Recognition of a MarR family regulator by a nanobody

The surface covered by the binder combined a helix, a short strand and neighbouring loops, with charged side chains lying close to hydrophobic ones. It belonged to a MarR family transcriptional regulator from Pseudonocardiaceae, possibly a single domain of that protein. The binder was a nanobody of 121 residues, numbered here sequentially along its chain.

Target sequence: MTASTLSHRDVEFLKAVADGRVELTASSEPHVYVDGLSCCDQFGARLLIHAGLVRRVPGNGSRIPAKLTDAGRDAIR

Starting nanobody: QVQLVESGGGLVQPGGSLRLSCAASGITLSDKDPGWYRQAPGKQRELVARSLVGGLTAYADSVKGRFTISRDNDKSTVYLQMNSLKPEDTAVYYCNIGSLTGGGEVEFESWGQGTQVTVSS

Structure prediction before any mutation:
């Protein structure tokens, strides 16, 4: 996956993940929070998660910090 | 020196609408994630909406579906369209722009005076 296949919105979301600003619920269809706020585009964010660009950090709690996978980091290089 | 001037507040009945504006000087918005905050009497200031570079927006659950944040980078202006207003939306509203730390906290240079929104029957 390359940066040329992602929208500007997608790239900025992934950068927010890299900056530690994104949390996910534990569900297989997680709810997405940015800066403690409910993200407007849940569908677009979930697509990036299901594409393997974003993962949850294992831990306790209802909202779990997200991090980029290696593919996610490569996608915003 | 960054200055933020909020405007557009007023008195409105429940179910009404207001559009807030935030004129930002001394800062370039195109690479920033401006947010709207509000502070009711006796309460801490809370983040209610944020506009990210790239067009992504996010909202507090209490306002999602009713409030819309937007921006005009060329005019260095941020807007908050507030619809279906409720008495619990009564607060002084502030905009701010800054780098975020993890967990959604924002480091601010200064706050403007804000604009009062009062929703009463």
């Amino acid at each position: 996956m390359t940066a040329s296949t992602l929208s500007h919105r997608d790239v900025e979301f992934l950068k927010a993940v890299a900056d530690g600003r994104v949390e996910l619920t534990a569900s297989s269809e997680p709810h997405v929070y940015v800066d403690g706020l409910s993200c407007c585009d849940q569908f677009g964010a979930r697509l990036l998660i299901h594409a393997g660009l974003v993962r949850r950090v294992p831990g306790n709690g209802s909202r779990i910090p997200a991090k980029l996978t290696d593919a996610g980091r490569d996608a915003i290089r | 020196q960054v200055q933020l001037v909020e405007s557009g507040g007023g008195l409105v009945q429940p179910g009404g609408s207001l559009r807030l504006s935030c004129a930002a000087s001394g800062i370039t918005l195109s690479d920033k994630d401006p947010g709207w905050y509000r502070q009711a009497p006796g309460k801490q200031r809370e983040l209610v909406a944020r506009s990210l570079v790239g067009g992504l927006t996010a909202y507090a659950d209490s306002v999602k579906g009713r409030f819309t944040i937007s921006r005009d980078n060329d005019k260095s202006t941020v807007y908050l369209q507030m619809n279906s207003l409720k008495p619990e939306d009564t607060a002084v509203y502030y905009c701010n722009i800054g780098s975020l730390t993890g967990g959604g906290e924002v480091e601010f240079e200064s706050w403007g005076q804000g604009t009062q929104v009062t929703v009463s029957s």

All structures and binding outcomes below came from prediction, and none was measured.

In the starting model, the nanobody's CDR2 lay against Arg9, Glu12 and Phe13 of the target helix and ran alongside the target's strand and loop from Leu37 to Cys40. Nearby, residues from all three CDRs gathered around target Arg21. Each trial made one or more replacements in the working design, the best nanobody so far, and was compared with it.

Trial 1. G55Q was predicted to impair binding severely. Gly55, in CDR2, had made a backbone hydrogen bond to target Arg9, whereas the glutamine variant could not be placed on the target with confidence. Glycine needs little room and allows backbone angles that other residues resist, and either property may have mattered so close to the helix. Gly55 was retained.

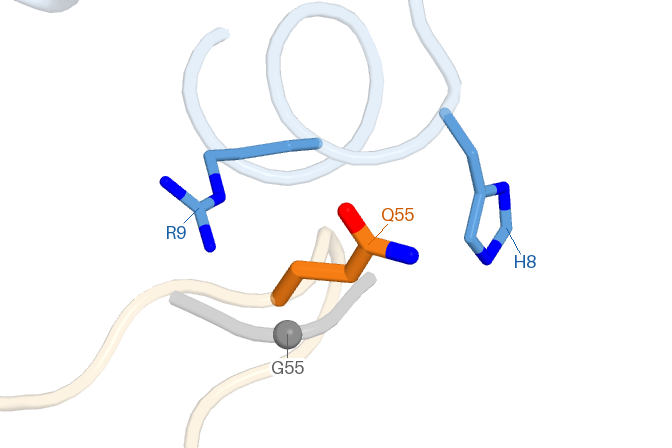
G55Q laid onto the earlier pose near target His8 and Arg9, with the old side chain gray, the new one orange and target residues blue. In every panel, a dashed line is a polar contact in that particular model; a bond that most other predictions lack is treated as absent in the text.

Trial 2. The prediction for L52P was a large impairment of binding. Leu52 of CDR2 had only grazed target Arg21 and Val34, yet with proline no reliable complex emerged. Such light contact hardly explained the loss. Leucine may have helped to support the loop, a role for which the short, rigid ring of proline would be poorly suited. The replacement was discarded.

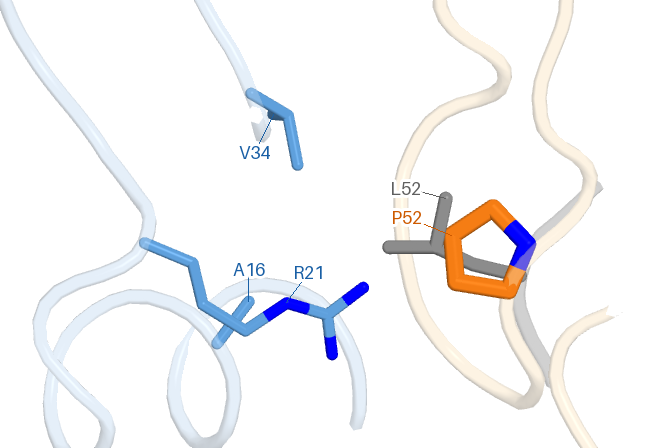
L52P superimposed on the earlier pose, with target Ala16, Arg21 and Val34.

Trial 3. D33P, too, was predicted to impair binding greatly. Asp33 of CDR1 had formed a salt bridge with target Arg21, and the variant's position on the target was uncertain. Proline both removed the negative charge and constrained the backbone, so this trial could not separate the two effects. Aspartate stayed.

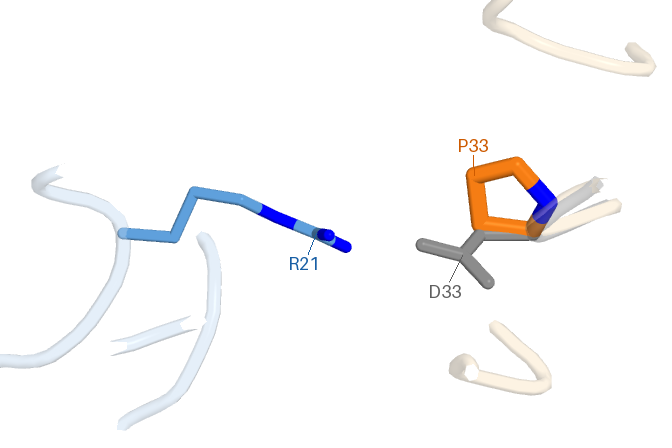
D33P laid onto the earlier pose beside target Arg21.

Trial 4. With R50N, predicted binding was heavily impaired. Arg50 of CDR2 had made a salt bridge with target Asp35 while lying close to the like charge of target Arg21. Asparagine would have relieved that repulsion, but the variant gave no dependable complex. The reach and charge of arginine apparently outweighed the cost of its positive neighbour, and it was kept.

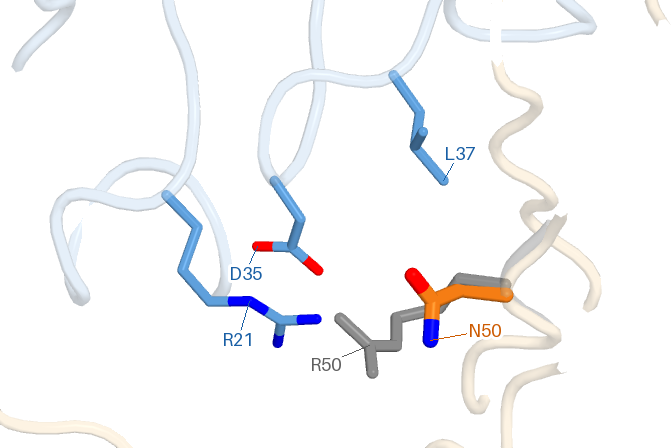
R50N superimposed on the earlier pose, with target Arg21, Asp35 and Leu37.

Trial 5. G55D was predicted to impair binding, though less than glutamine had. In place of the glycine backbone's hydrogen bond to target Arg9, the model offered no trustworthy arrangement. An aspartate might in principle have paired with that arginine, but the result suggested that space or backbone freedom counted for more than complementary charge. The working design was unchanged.

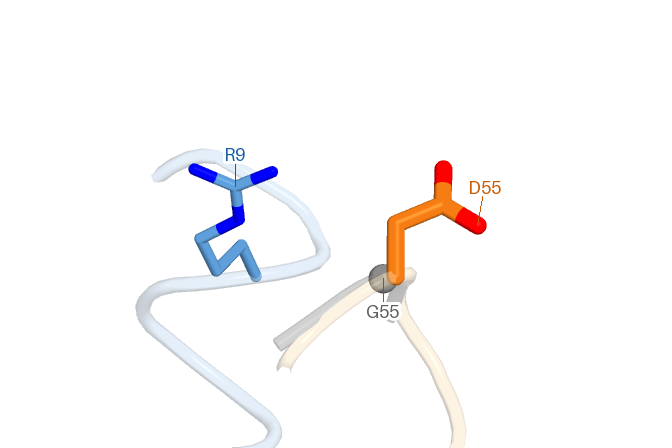
G55D in close-up with target Arg9.

Trial 6. Together, R50T+G104P were predicted to impair binding sharply. Arg50 had been paired with target Asp35, which Gly104 of CDR3 had only brushed, and the double variant could not be positioned reliably. Threonine cannot form a salt bridge, which fitted the result with asparagine, but proline may also have distorted CDR3. The loss could not be divided between them, and neither was adopted.

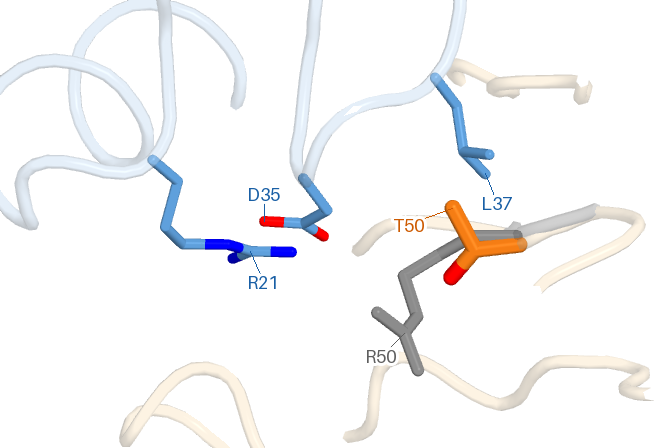
R50T laid onto the earlier pose near target Arg21, Asp35 and Leu37.

Trial 7. For D33V, the model predicted a major impairment of binding. Valine could not reproduce the salt bridge from Asp33 to target Arg21, and no convincing complex was found. Because valine lacks the backbone ring of proline, the two replacements at this position pointed to the missing carboxylate as their common defect. Asp33 remained.

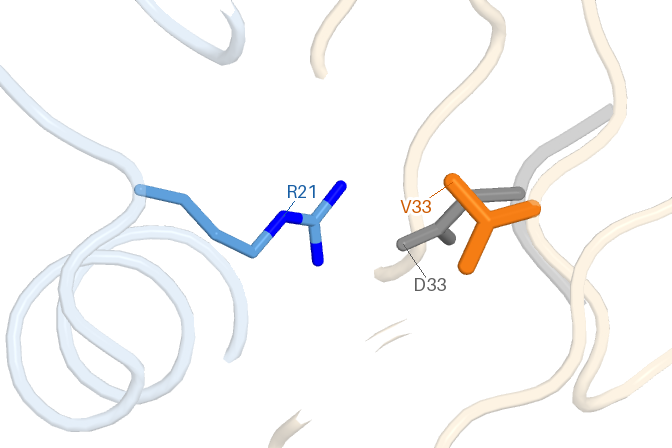
D33V superimposed on the earlier pose next to target Arg21.

Trial 8. G54Q was predicted to impair binding. Gly54 of CDR2 had skimmed His8, Arg9 and Glu12 on the target helix, while the glutamine variant's placement was doubtful. No strong contact had been available to lose, so crowding or an altered turn was the likelier cause. Glycine was kept here as well.

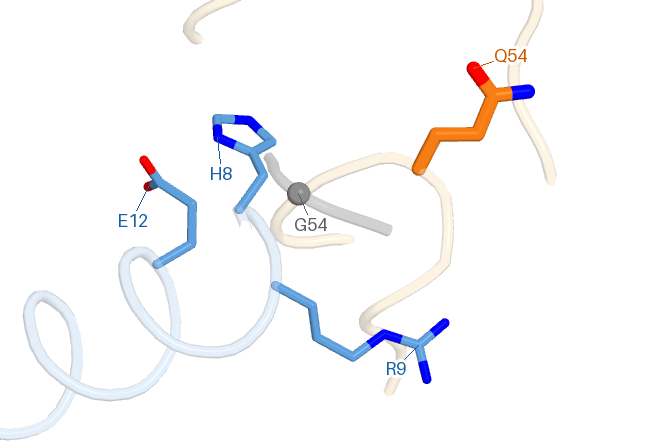
G54Q laid onto the earlier pose, with target His8, Arg9 and Glu12.

Trial 9. Binding was predicted to be strongly impaired by T57P. Thr57 of CDR2 had been hydrogen-bonded to target Cys40, backbone to backbone, and the variant had no well-defined binding position. Proline lacks the amide hydrogen used in strand pairing and restricts the chain's shape, so it probably disrupted this alignment. The replacement was dropped.

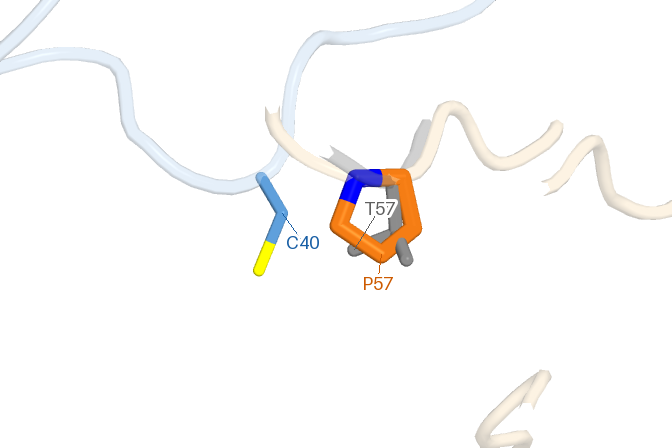
T57P superimposed on the earlier pose alongside target Cys40.

Trial 10. L100F was predicted to improve binding. Leu100 of CDR3 had packed against target Arg21, and phenylalanine kept that contact while extending to target Asp35. An aromatic ring offers a broad face to an arginine side chain and can interact favorably with its positive charge, which may have accounted for the gain. Phe100 entered the working design.

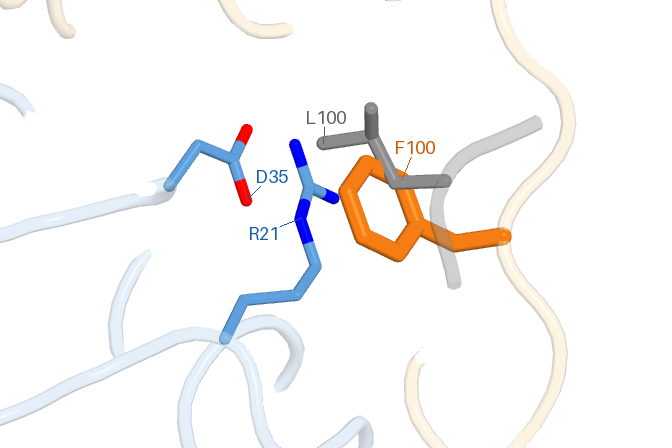
L100F in close-up with target Arg21 and Asp35.

Trial 11. E105K brought a predicted improvement in binding. Neither glutamate nor lysine at this CDR3 position touched the target consistently, so the contacts did not explain the result. The charge reversal could have acted through the shape of the loop or through longer-range electrostatics. Lys105 was carried forward with Phe100.

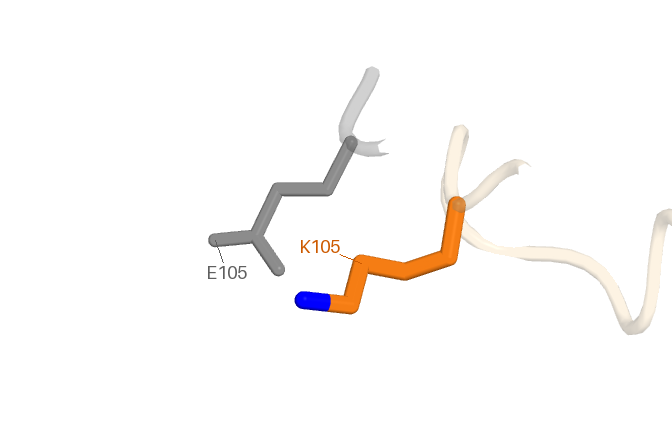
E105K, with the old binder laid onto the new pose and no target residue close enough to be drawn.

Trial 12. V53T was predicted to leave binding essentially unchanged. Valine and threonine at this CDR2 position both rested against target Glu12. The two are nearly identical in shape, and exchanging a methyl group for a hydroxyl added no new interaction. The site seemed indifferent to that small rise in polarity, and the working design kept Val53.

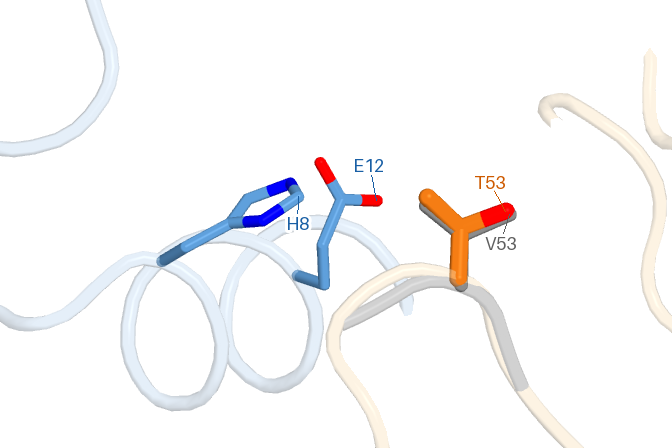
V53T in close-up with target His8 and Glu12.

Trial 13. L52V was predicted to impair binding drastically. In the working design, Leu52 now packed against target Val34, whereas valine lost that contact and made only a glancing one with target Arg21. Hydrophobic character alone was evidently insufficient. Valine, like the proline tried earlier, does not extend as far as leucine, suggesting that this position needed the longer side chain. Leu52 stayed.

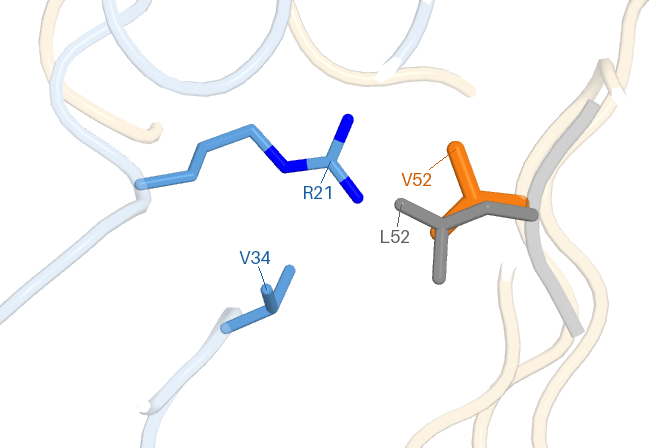
L52V in close-up with target Arg21 and Val34.

Trial 14. The pair D33V+F100L led to a steep predicted impairment of binding. Both original residues had engaged target Arg21, Asp33 through a salt bridge and Phe100 through packing, and the variant could not be confidently placed. D33V had been very damaging alone, and F100L undid an earlier gain, so both probably contributed, in unknown proportions. Neither was retained.

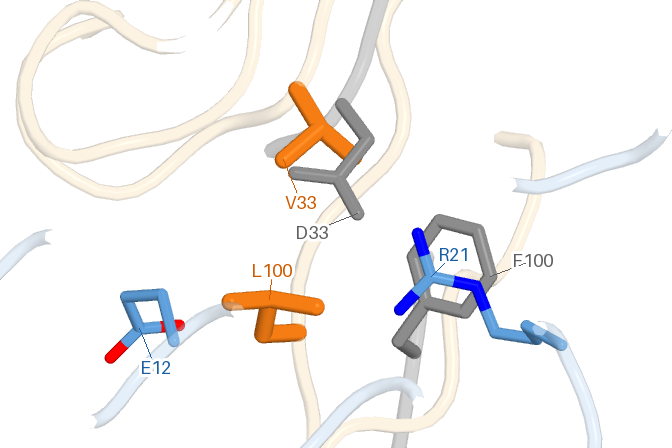
F100L and D33V in close-up with target Glu12 and Arg21.

Trial 15. L56I+Y59E, both in CDR2, were predicted to improve binding. Leu56 had packed against target Arg9, Phe13 and Cys39, while isoleucine settled against Glu12 and Phe13. Glu59 preserved the backbone hydrogen bond that Tyr59 had made with target Ser38 and added packing against Cys40. Elsewhere, the nanobody's Leu52 gained packing on target Arg21, and its framework Lys64 lost a hydrogen bond to the backbone of target Cys39. This trial alone could not assign the gain to either replacement, and both joined the working design.

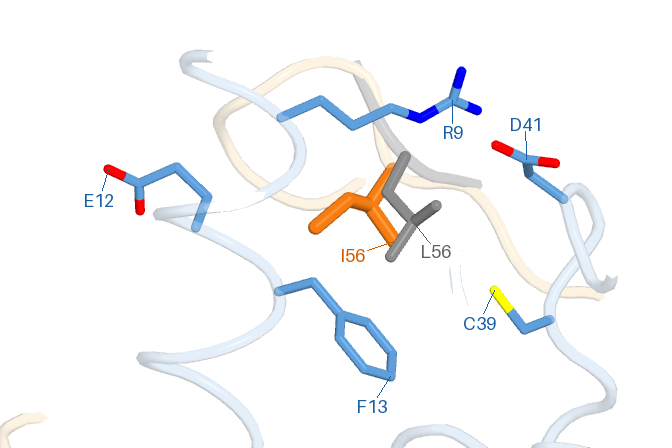
L56I in close-up with target Arg9, Glu12, Phe13, Cys39 and Asp41.

Trial 16. For R50K+G55A, a large impairment of binding was predicted. Lysine kept the salt bridge to target Asp35, packed against that residue and remained near target Arg21. Alanine only brushed target Arg9, as Gly55 did by this stage, and the nanobody's Thr57 gained packing on target Cys40. These contacts did not account for the loss. Lysine may have been a poor substitute for arginine's flat, hydrogen-bonding head, or alanine may have strained the turn. Both were set aside.

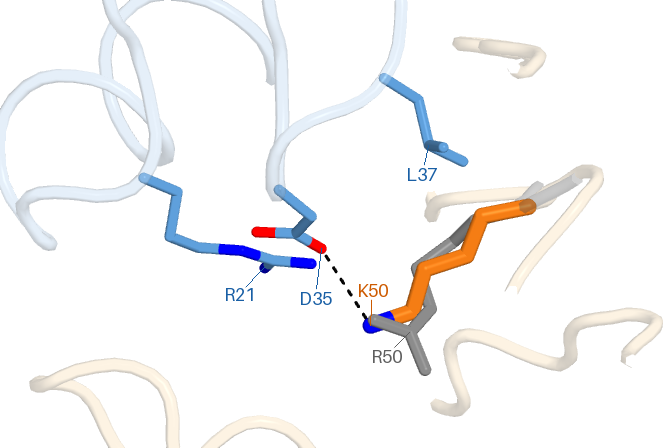
R50K in close-up with target Arg21, Asp35 and Leu37.

Trial 17. The reversion E59Y made no appreciable difference to predicted binding. Tyrosine kept the backbone hydrogen bond to target Ser38 and gave up the packing on Cys40, while the nanobody's Lys64 regained its hydrogen bond to the backbone of target Cys39. Since Ile56 did about equally well with either residue at position 59, the gain in trial 15 probably came mainly from L56I, whose branching may have suited the helix surface better. Glu59 remained in the working design.

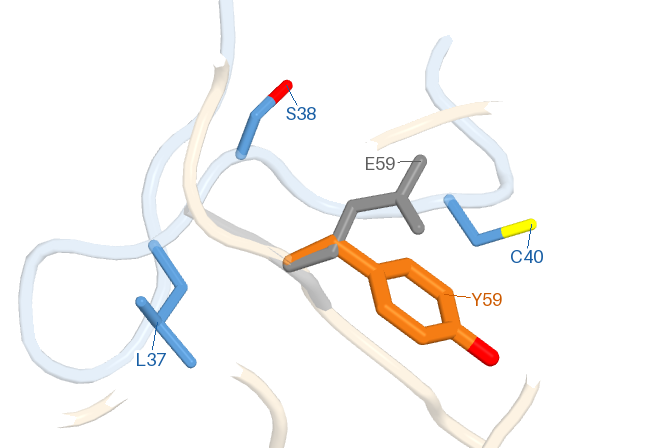
E59Y in close-up with target Leu37, Ser38 and Cys40.

Trial 18. R50L was predicted to impair binding profoundly. Leucine packed against target Asp35 but could not form the salt bridge that arginine had made. Neither the removal of like charge near target Arg21 nor new packing of the nanobody's Thr57 on target Cys40 compensated. A hydrocarbon side chain probably left the aspartate partly covered and without a partner. Arg50 was kept.

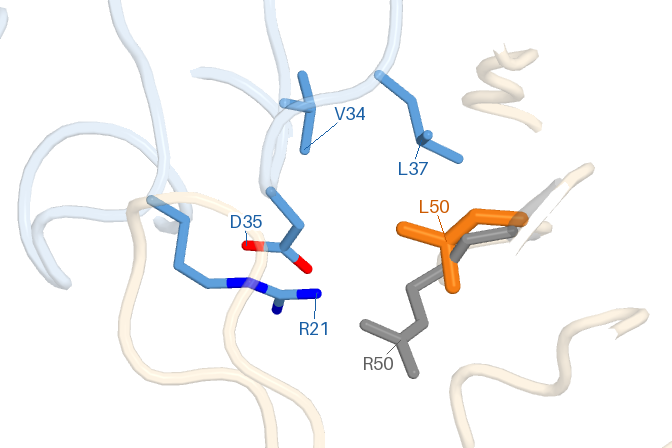
R50L in close-up with target Arg21, Val34, Asp35 and Leu37.

The best design overall was that of trial 15, carrying L56I+Y59E+L100F+E105K. It was predicted to bind far better than the starting nanobody, and its interface was modelled with confidence. That interface also included a salt bridge from framework Asp61 to target Arg63, which was not traced to any one replacement.

Final nanobody: QVQLVESGGGLVQPGGSLRLSCAASGITLSDKDPGWYRQAPGKQRELVARSLVGGITAEADSVKGRFTISRDNDKSTVYLQMNSLKPEDTAVYYCNIGSFTGGGKVEFESWGQGTQVTVSS

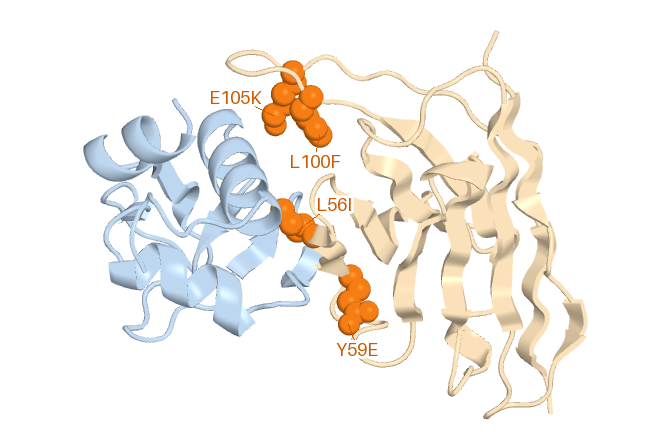
The whole final complex, with the target pale blue, the binder pale orange and side chains that differ from the start as orange spheres.

Around target Arg21 and Asp35, the predictions favored paired charges supported by packing. Arg21 was best served by the nanobody's acidic Asp33 and aromatic Phe100, with Leu52 long enough to reach both it and target Val34. Asp35 called for arginine at binder position 50, and even lysine, tried only alongside G55A, offered no evidence of an adequate substitute. Away from direct contact, lysine was preferred to glutamate at position 105.

Along the target helix, the predictions favored glycines at binder positions 54 and 55, valine or threonine at 53 against Glu12, and isoleucine at 56 against Glu12 and Phe13. Along the strand and adjoining loop, the interface rested on backbone bonds from binder positions 57 and 59 to target Cys40 and Ser38, with either glutamate or tyrosine accepted at 59. Binder Leu47 and Ala58 covered target Leu37 but were never varied. The changes to avoid, by these predictions, were removing the charge at 33 or 50, shortening Leu52, adding side chains to the CDR2 glycines, and placing proline at 33, 52 or 57.